Interviewer: The target is a helix-turn-helix protein from Sphingobacteriaceae: MTNATGLKIKAIAANIRNKREKKNYTQEYLAYKLSISQNAYSKIELGYTKITLERLFQIAEILEVDAVSLINSD

The starting antibody Fv, numbered sequentially along each chain, is: VH: DVQLQESGPGLVKPSQSLSLTCSVTGYSITSGYKWSWIRQFPGNKLEWMGYINYDGSTFFNPSLKSRFSITRDTSKNQFFLKLNSVTTEDTATYYCTRISDSYEAMDFWGQGTSVTVSS VL: DIQLTQTTSSLSASLGDRVTISCRASQDVYRLMNWYQQKPDGTVKLLIYYASKLQSGVPSRFTASGSGRDYSLAISNLEQEDIATYFCQQNAMYPFTFGGGTKLEIK

Predicted starting complex, target first:
Amino acid sequence: MTNATGLKIKAIAANIRNKREKKNYTQEYLAYKLSISQNAYSKIELGYTKITLERLFQIAEILEVDAVSLINSD
Amino acid sequence: DVQLQESGPGLVKPSQSLSLTCSVTGYSITSGYKWSWIRQFPGNKLEWMGYINYDGSTFFNPSLKSRFSITRDTSKNQFFLKLNSVTTEDTATYYCTRISDSYEAMDFWGQGTSVTVSS
Amino acid sequence: DIQLTQTTSSLSASLGDRVTISCRASQDVYRLMNWYQQKPDGTVKLLIYYASKLQSGVPSRFTASGSGRDYSLAISNLEQEDIATYFCQQNAMYPFTFGGGTKLEIK
């Protein structure tokens, strides 16, 4: 329902992208590690796809970051 | 059919800026994909320079010094490479390419434009 | 950066032959390897993506395989139009990097 929730989802997606790019990982590599298509992974980073908590933790593990850092803009 | 075509000067003097244009037909550069520049040096070595994403964000080859930018004009369906302070080591054939969303490979290439940096 | 080594810089073969071009990565690239063909006039096209998947419009006489660090491209029943330079390229990590190329000539 809320625009505030939608903005938060896009912020999380942007944090995921920033952390991935900092590691110099490609989207295809993340997709490979998650066992999904690159197209499906790309939608996660755009904020077009809802992600589960399980998926968020998996991404944090691959990126070697604390999952809290993906939720907070810092 | 998607087509990419490079244009720009073939000869540039040292210390000047090199500006290249990629004109895209058959697909809007704001609708998807990453739009990329690659150069090929004498001796065949290929070097990926970076891309501009369909949303306008950019990512540059981390191994290159920040002497260049990639920008776009969405109204003309064009994207650009600008390389500052060129030297003879920037002599190359420059290609623009599209990077596929599905598998991150360069699935369409322009014809290439030869650039010589010389006095 | 991930280095890709194509140890054979040029090959000479006869029409109808089968040739194999090798590419070795400096580290595991998880089958995230692509192959390109560059014709003598400079035009480039994608042949193979994800180690072994054939791009649309590419003849089935092109095949590819590999895993880990070692990849290869094979061309069966060589035709005159196969005169070109072949490049491997990895997309596991930025920057995207290319092998040095293998030039194929028909004798």

Designer: Every structure and outcome here is a computed prediction, untested by experiment.

Interviewer: Trial 1 pairs VL N91I and A92S, where both original residues make backbone hydrogen bonds with target Thr26. How does it stack up against the starting template?

Designer: Roughly level in predicted binding, so the template stays. Both keep those bonds and VL Ile91 packs against target Glu28, but VH Asp55 loses its salt bridge to target Arg17. Gains and losses may cancel.

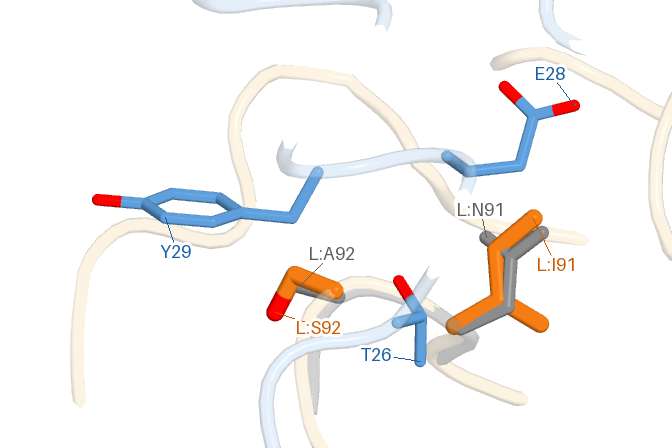
VL N91I and A92S near target Thr26, Glu28 and Tyr29, with old side chains gray, new ones orange and target residues blue. In every panel, a dashed line is a polar contact in that particular model; a bond that most other predictions lack is treated as absent in the text.

Interviewer: VH Phe59 rests on target Glu21, and VL Leu32 on Glu28 and Tyr29. Do VH F59H and VL L32M strengthen binding?

Designer: No, predicted binding weakens. No reliable pose emerges, and either substitution could be responsible.

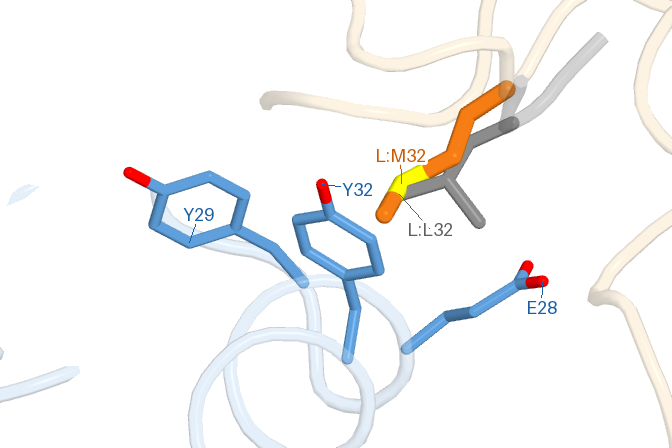
VL L32M with target Glu28, Tyr29 and Tyr32.

Interviewer: VH Asn53 only grazes target Arg17. How does N53Y change binding?

Designer: It boosts predicted binding and becomes the template. The tyrosine lies against Arg17 and hydrogen-bonds to target Arg20 and Glu21, probably because its ring carries a hydroxyl farther than asparagine can reach.

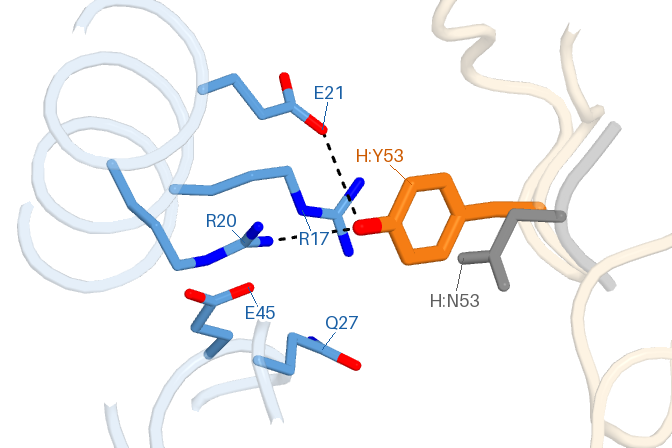
VH N53Y with target Arg17, Arg20 and Glu21.

Interviewer: VH Lys34 hydrogen-bonds to target Gln27, and VL Tyr30 contacts Tyr29 and Tyr32. How does VH K34Q with VL Y30P compare?

Designer: It is predicted to be ahead, and both carry forward. VH Gln34 hardly reaches Gln27, and VL Pro30 keeps only the Tyr32 contact. The contacts don't explain this gain, and neither substitution can be credited alone.

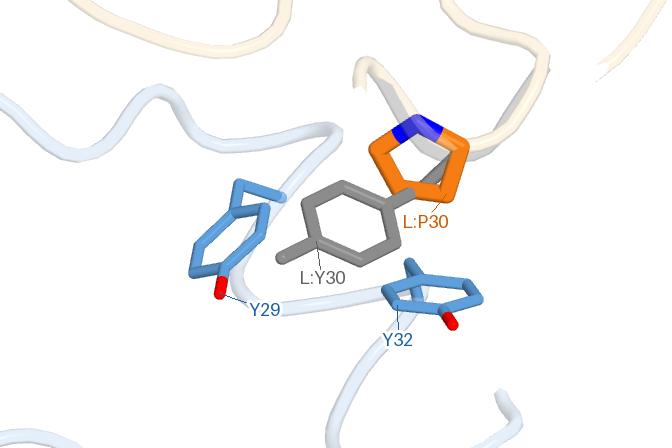
VL Y30P with target Tyr29 and Tyr32.

Interviewer: VH Glu104 lies along target Thr26 to Glu28, hydrogen-bonding to the backbone of Gln27 and Glu28. VL Leu32 touches Glu28 and Tyr29. Do VH E104S and VL L32M strengthen binding?

Designer: No, predicted binding gets far weaker. VL Met32 adds contact with target Tyr32, but VH Ser104 loses the backbone bonds, and bonds to target Arg20 disappear too. Serine may be too short, though the pairing leaves that uncertain.

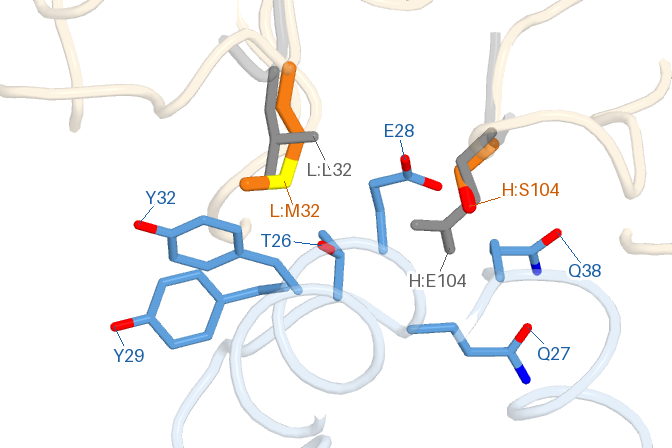
VH E104S and VL L32M with target Thr26, Gln27, Glu28 and Tyr29.

Interviewer: VH Asp101 makes a backbone hydrogen bond with target Gln38. What does D101N do?

Designer: It improves predicted binding and joins the template. The asparagine only brushes target Gln38 and Ser42, so contacts don't account for it. Shedding a negative charge may help.

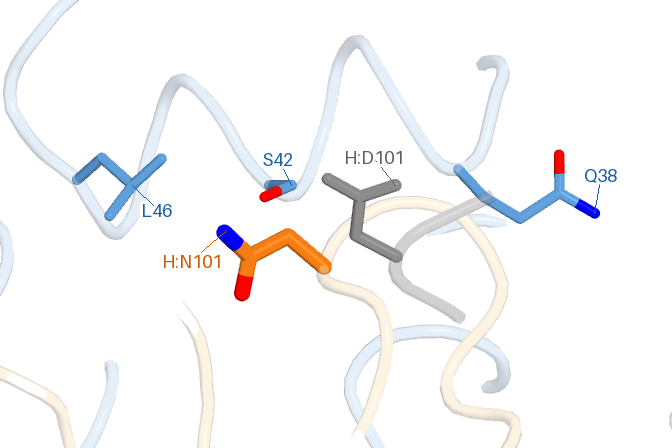
VH D101N with target Gln38, Ser42 and Leu46.

Interviewer: How does VH E104S fare alone, replacing the glutamate that bonds to the backbone of target Gln27 and Glu28?

Designer: Far behind the template in the predictions, with no dependable pose. Backbone NH groups at the start of a helix suit a carboxylate, so the glutamate probably anchors the complex.

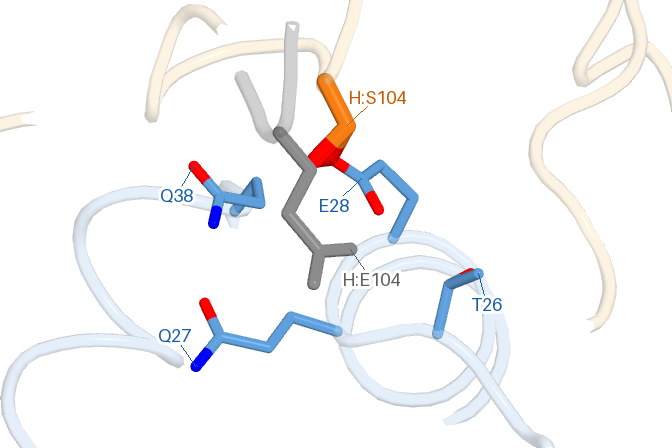
VH E104S with target Thr26, Gln27 and Glu28.

Interviewer: VH Tyr53 bonds to target Arg20 and Glu21. VL Tyr94 bonds to Arg20 and the Asn24 backbone, and covers Asn24 to Thr26. Do VH Y53F and VL Y94N strengthen binding?

Designer: No, it is predicted to be much weaker, and the pose is uncertain. Both hydroxyls serving Arg20 go at once, along with a ring, so the blame can't be divided.

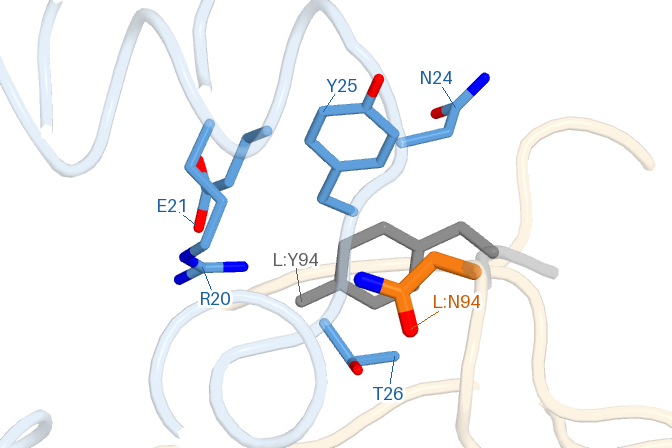
VL Y94N with target Arg20, Asn24, Tyr25 and Thr26.

Interviewer: What about VH Y53F with VL L32V, changing the tyrosine bonded to target Arg20 and Glu21 and the leucine against Glu28 and Tyr29?

Designer: Predicted binding erodes sharply, again without a trustworthy pose. The missing hydroxyl is a suspect, but so is valine's shorter reach.

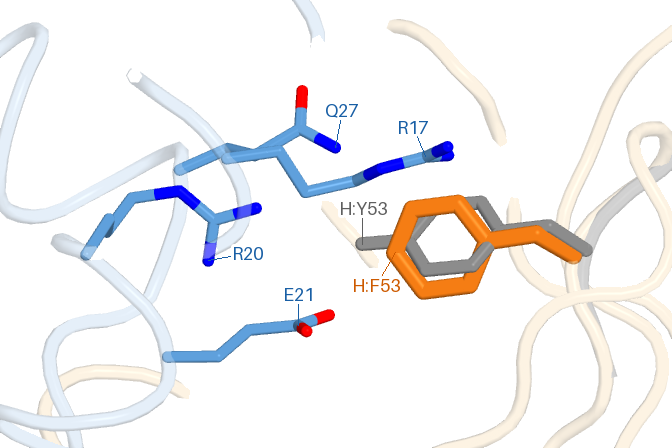
VH Y53F, laid onto the earlier design's pose, with target Arg17, Arg20 and Glu21.

Interviewer: VH Tyr54 sits against target Leu46. How does Y54F stack up?

Designer: Behind the template in predicted binding. Phenylalanine keeps the Leu46 contact, so the hydroxyl seems to matter in a way the contacts don't reveal.

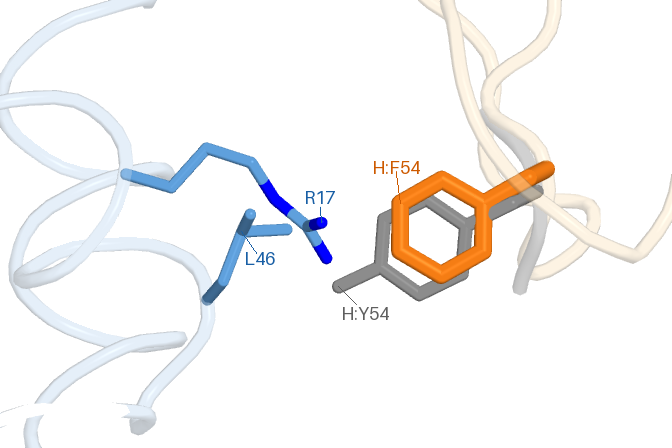
VH Y54F with target Arg17 and Leu46.

Interviewer: VL Met93 leans on target Tyr25. Does M93Y strengthen binding?

Designer: No, predicted binding weakens, even though the tyrosine touches both Tyr25 and target Tyr29. Perhaps flexible methionine fits better than a rigid ring.

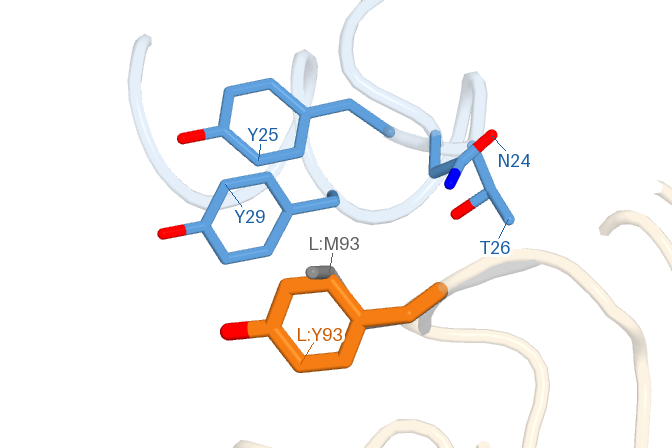
VL M93Y with target Tyr25 and Tyr29.

Interviewer: VH Phe59 packs against target Glu21, while VH Tyr103 skims Glu28. How do F59W and Y103I change binding?

Designer: They cut predicted binding severely, leaving no convincing pose. Tryptophan may crowd the site, or the loop may need its ring at 103.

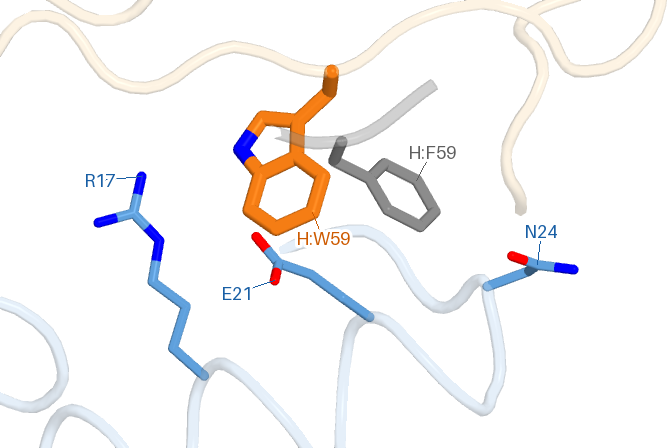
VH F59W with target Arg17, Glu21 and Asn24.

Interviewer: VH Tyr51 hydrogen-bonds to target Glu21, and VH Tyr53 to both Arg20 and Glu21. Where does Y51R with Y53F land?

Designer: Far behind, by prediction. VH Arg51 forms a salt bridge with Glu21 but sits near the like-charged Arg20, while VH Phe53 retains only packing against target Arg17. Repulsion and lost hydrogen bonds could both contribute.

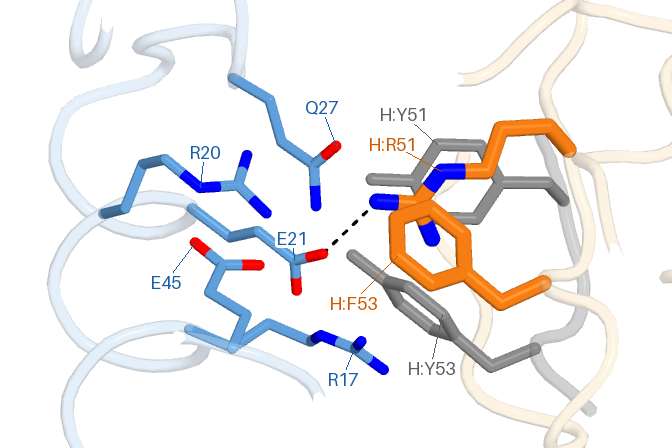
VH Y51R and Y53F with target Arg17, Arg20 and Glu21.

Interviewer: VL Phe96 presses on target Thr26. Does F96Y strengthen binding?

Designer: No, predicted binding drops. The ring still meets Thr26, but VH Ser57 loses a hydrogen bond to target Arg17. The added hydroxyl may shift the fit.

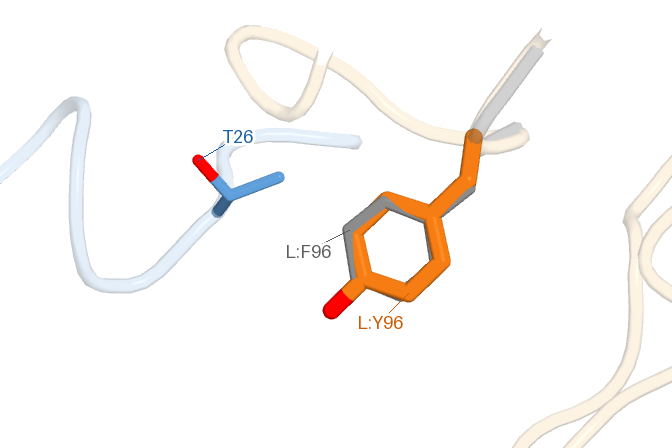
VL F96Y with target Thr26.

Interviewer: And what does VL F96M do, replacing that same ring against target Thr26?

Designer: It erodes predicted binding heavily. Methionine makes no stable target contact, and VH Tyr53 loses its bond to target Arg20. This spot seems to want a rigid ring without a polar tip.

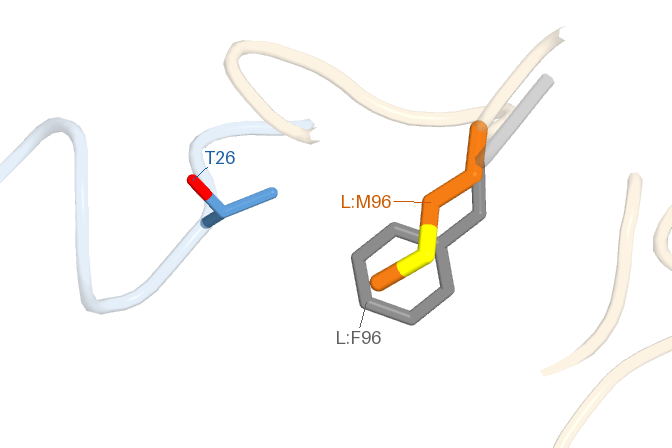
VL F96M with target Thr26.

Interviewer: VH Tyr103 scarcely touches target Glu28, and VL Ala92 makes a backbone hydrogen bond with Thr26. How does VH Y103F with VL A92L compare?

Designer: Ahead in predicted binding, so both enter the template. VH Phe103 makes a backbone hydrogen bond with target Gln38. VL Leu92 gains backbone pairing with Thr26 and takes over packing against target Tyr29 from VL Leu32. Leucine's greasy side chain plausibly suits that ring, but neither substitution is isolated.

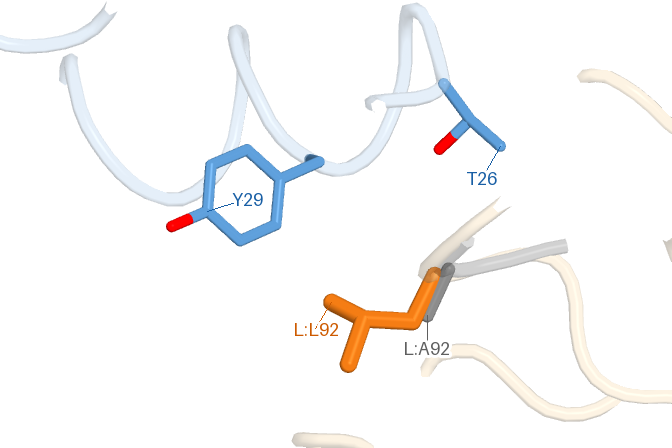
VL A92L with target Thr26 and Tyr29.

Interviewer: VH Tyr54 contacts target Leu46, and VL Leu92 engages Thr26 and Tyr29. Do VH Y54L and VL L92Y strengthen binding?

Designer: No, predicted binding is far weaker and no pose is well supported. Losing the ring at 54 or adding bulk at 92 could be the cause.

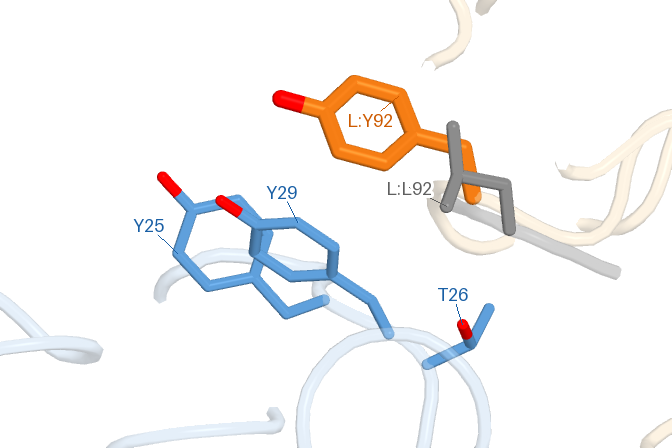
VL L92Y with target Tyr25, Thr26 and Tyr29.

Interviewer: In this template, VH Glu104 still spans target Thr26 to Glu28 and bonds to the backbone there. How does E104S change binding?

Designer: It greatly erodes predicted binding. Serine hydrogen-bonds to Glu28 but lets go of Thr26 and Gln27, while VL Phe96 loses Thr26 and VL Tyr94 its bond to target Arg20. A short hydroxyl apparently can't replace the carboxylate.

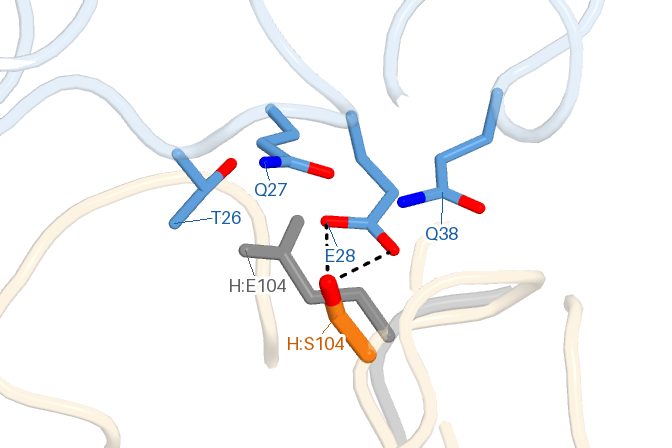
VH E104S with target Thr26, Gln27 and Glu28.

Interviewer: Which design is best overall?

Designer: The template from trial 16, carrying VH K34Q, N53Y, D101N and Y103F with VL Y30P and A92L. It is predicted to bind far better than the start, with a confidently modelled interface: VH: DVQLQESGPGLVKPSQSLSLTCSVTGYSITSGYQWSWIRQFPGNKLEWMGYIYYDGSTFFNPSLKSRFSITRDTSKNQFFLKLNSVTTEDTATYYCTRISNSFEAMDFWGQGTSVTVSS VL: DIQLTQTTSSLSASLGDRVTISCRASQDVPRLMNWYQQKPDGTVKLLIYYASKLQSGVPSRFTASGSGRDYSLAISNLEQEDIATYFCQQNLMYPFTFGGGTKLEIK

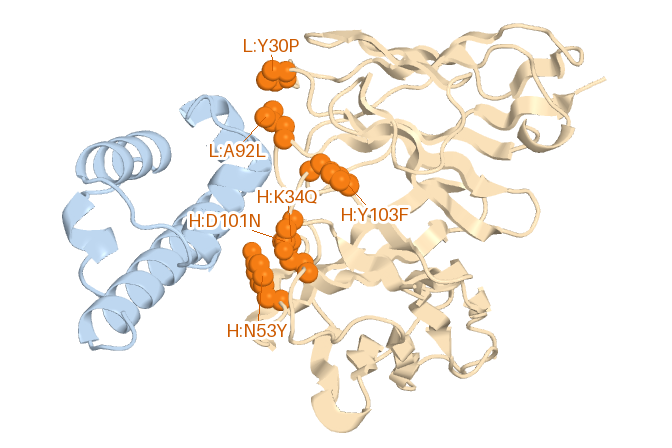
The final complex, with the target pale blue, the binder pale orange and side chains that differ from the start as orange spheres.

Interviewer: What does this target want from a binder?

Designer: The predictions favor glutamate at VH 104, reaching the backbone of target Gln27 and Glu28. Around target Arg17, Arg20 and Glu21, they favor tyrosine at VH 53, supported by VH Tyr51, Asp55 and Phe59 and VL Tyr94. Along target Asn24 to Tyr29, they favor backbone hydrogen bonds from VL 91, 92 and 94, with methionine at VL 93, phenylalanine at VL 96 and, less certainly, leucine at VL 92. VH 54 does best as tyrosine against target Leu46, and VH 101 as neutral asparagine near Gln38.

They argue against serine at VH 104, phenylalanine at VH 54, tyrosine at VL 93, and tyrosine or methionine at VL 96. Removing the VH Tyr53 hydroxyl or changing VH Phe59 also looks risky, though those substitutions appear only in pairs.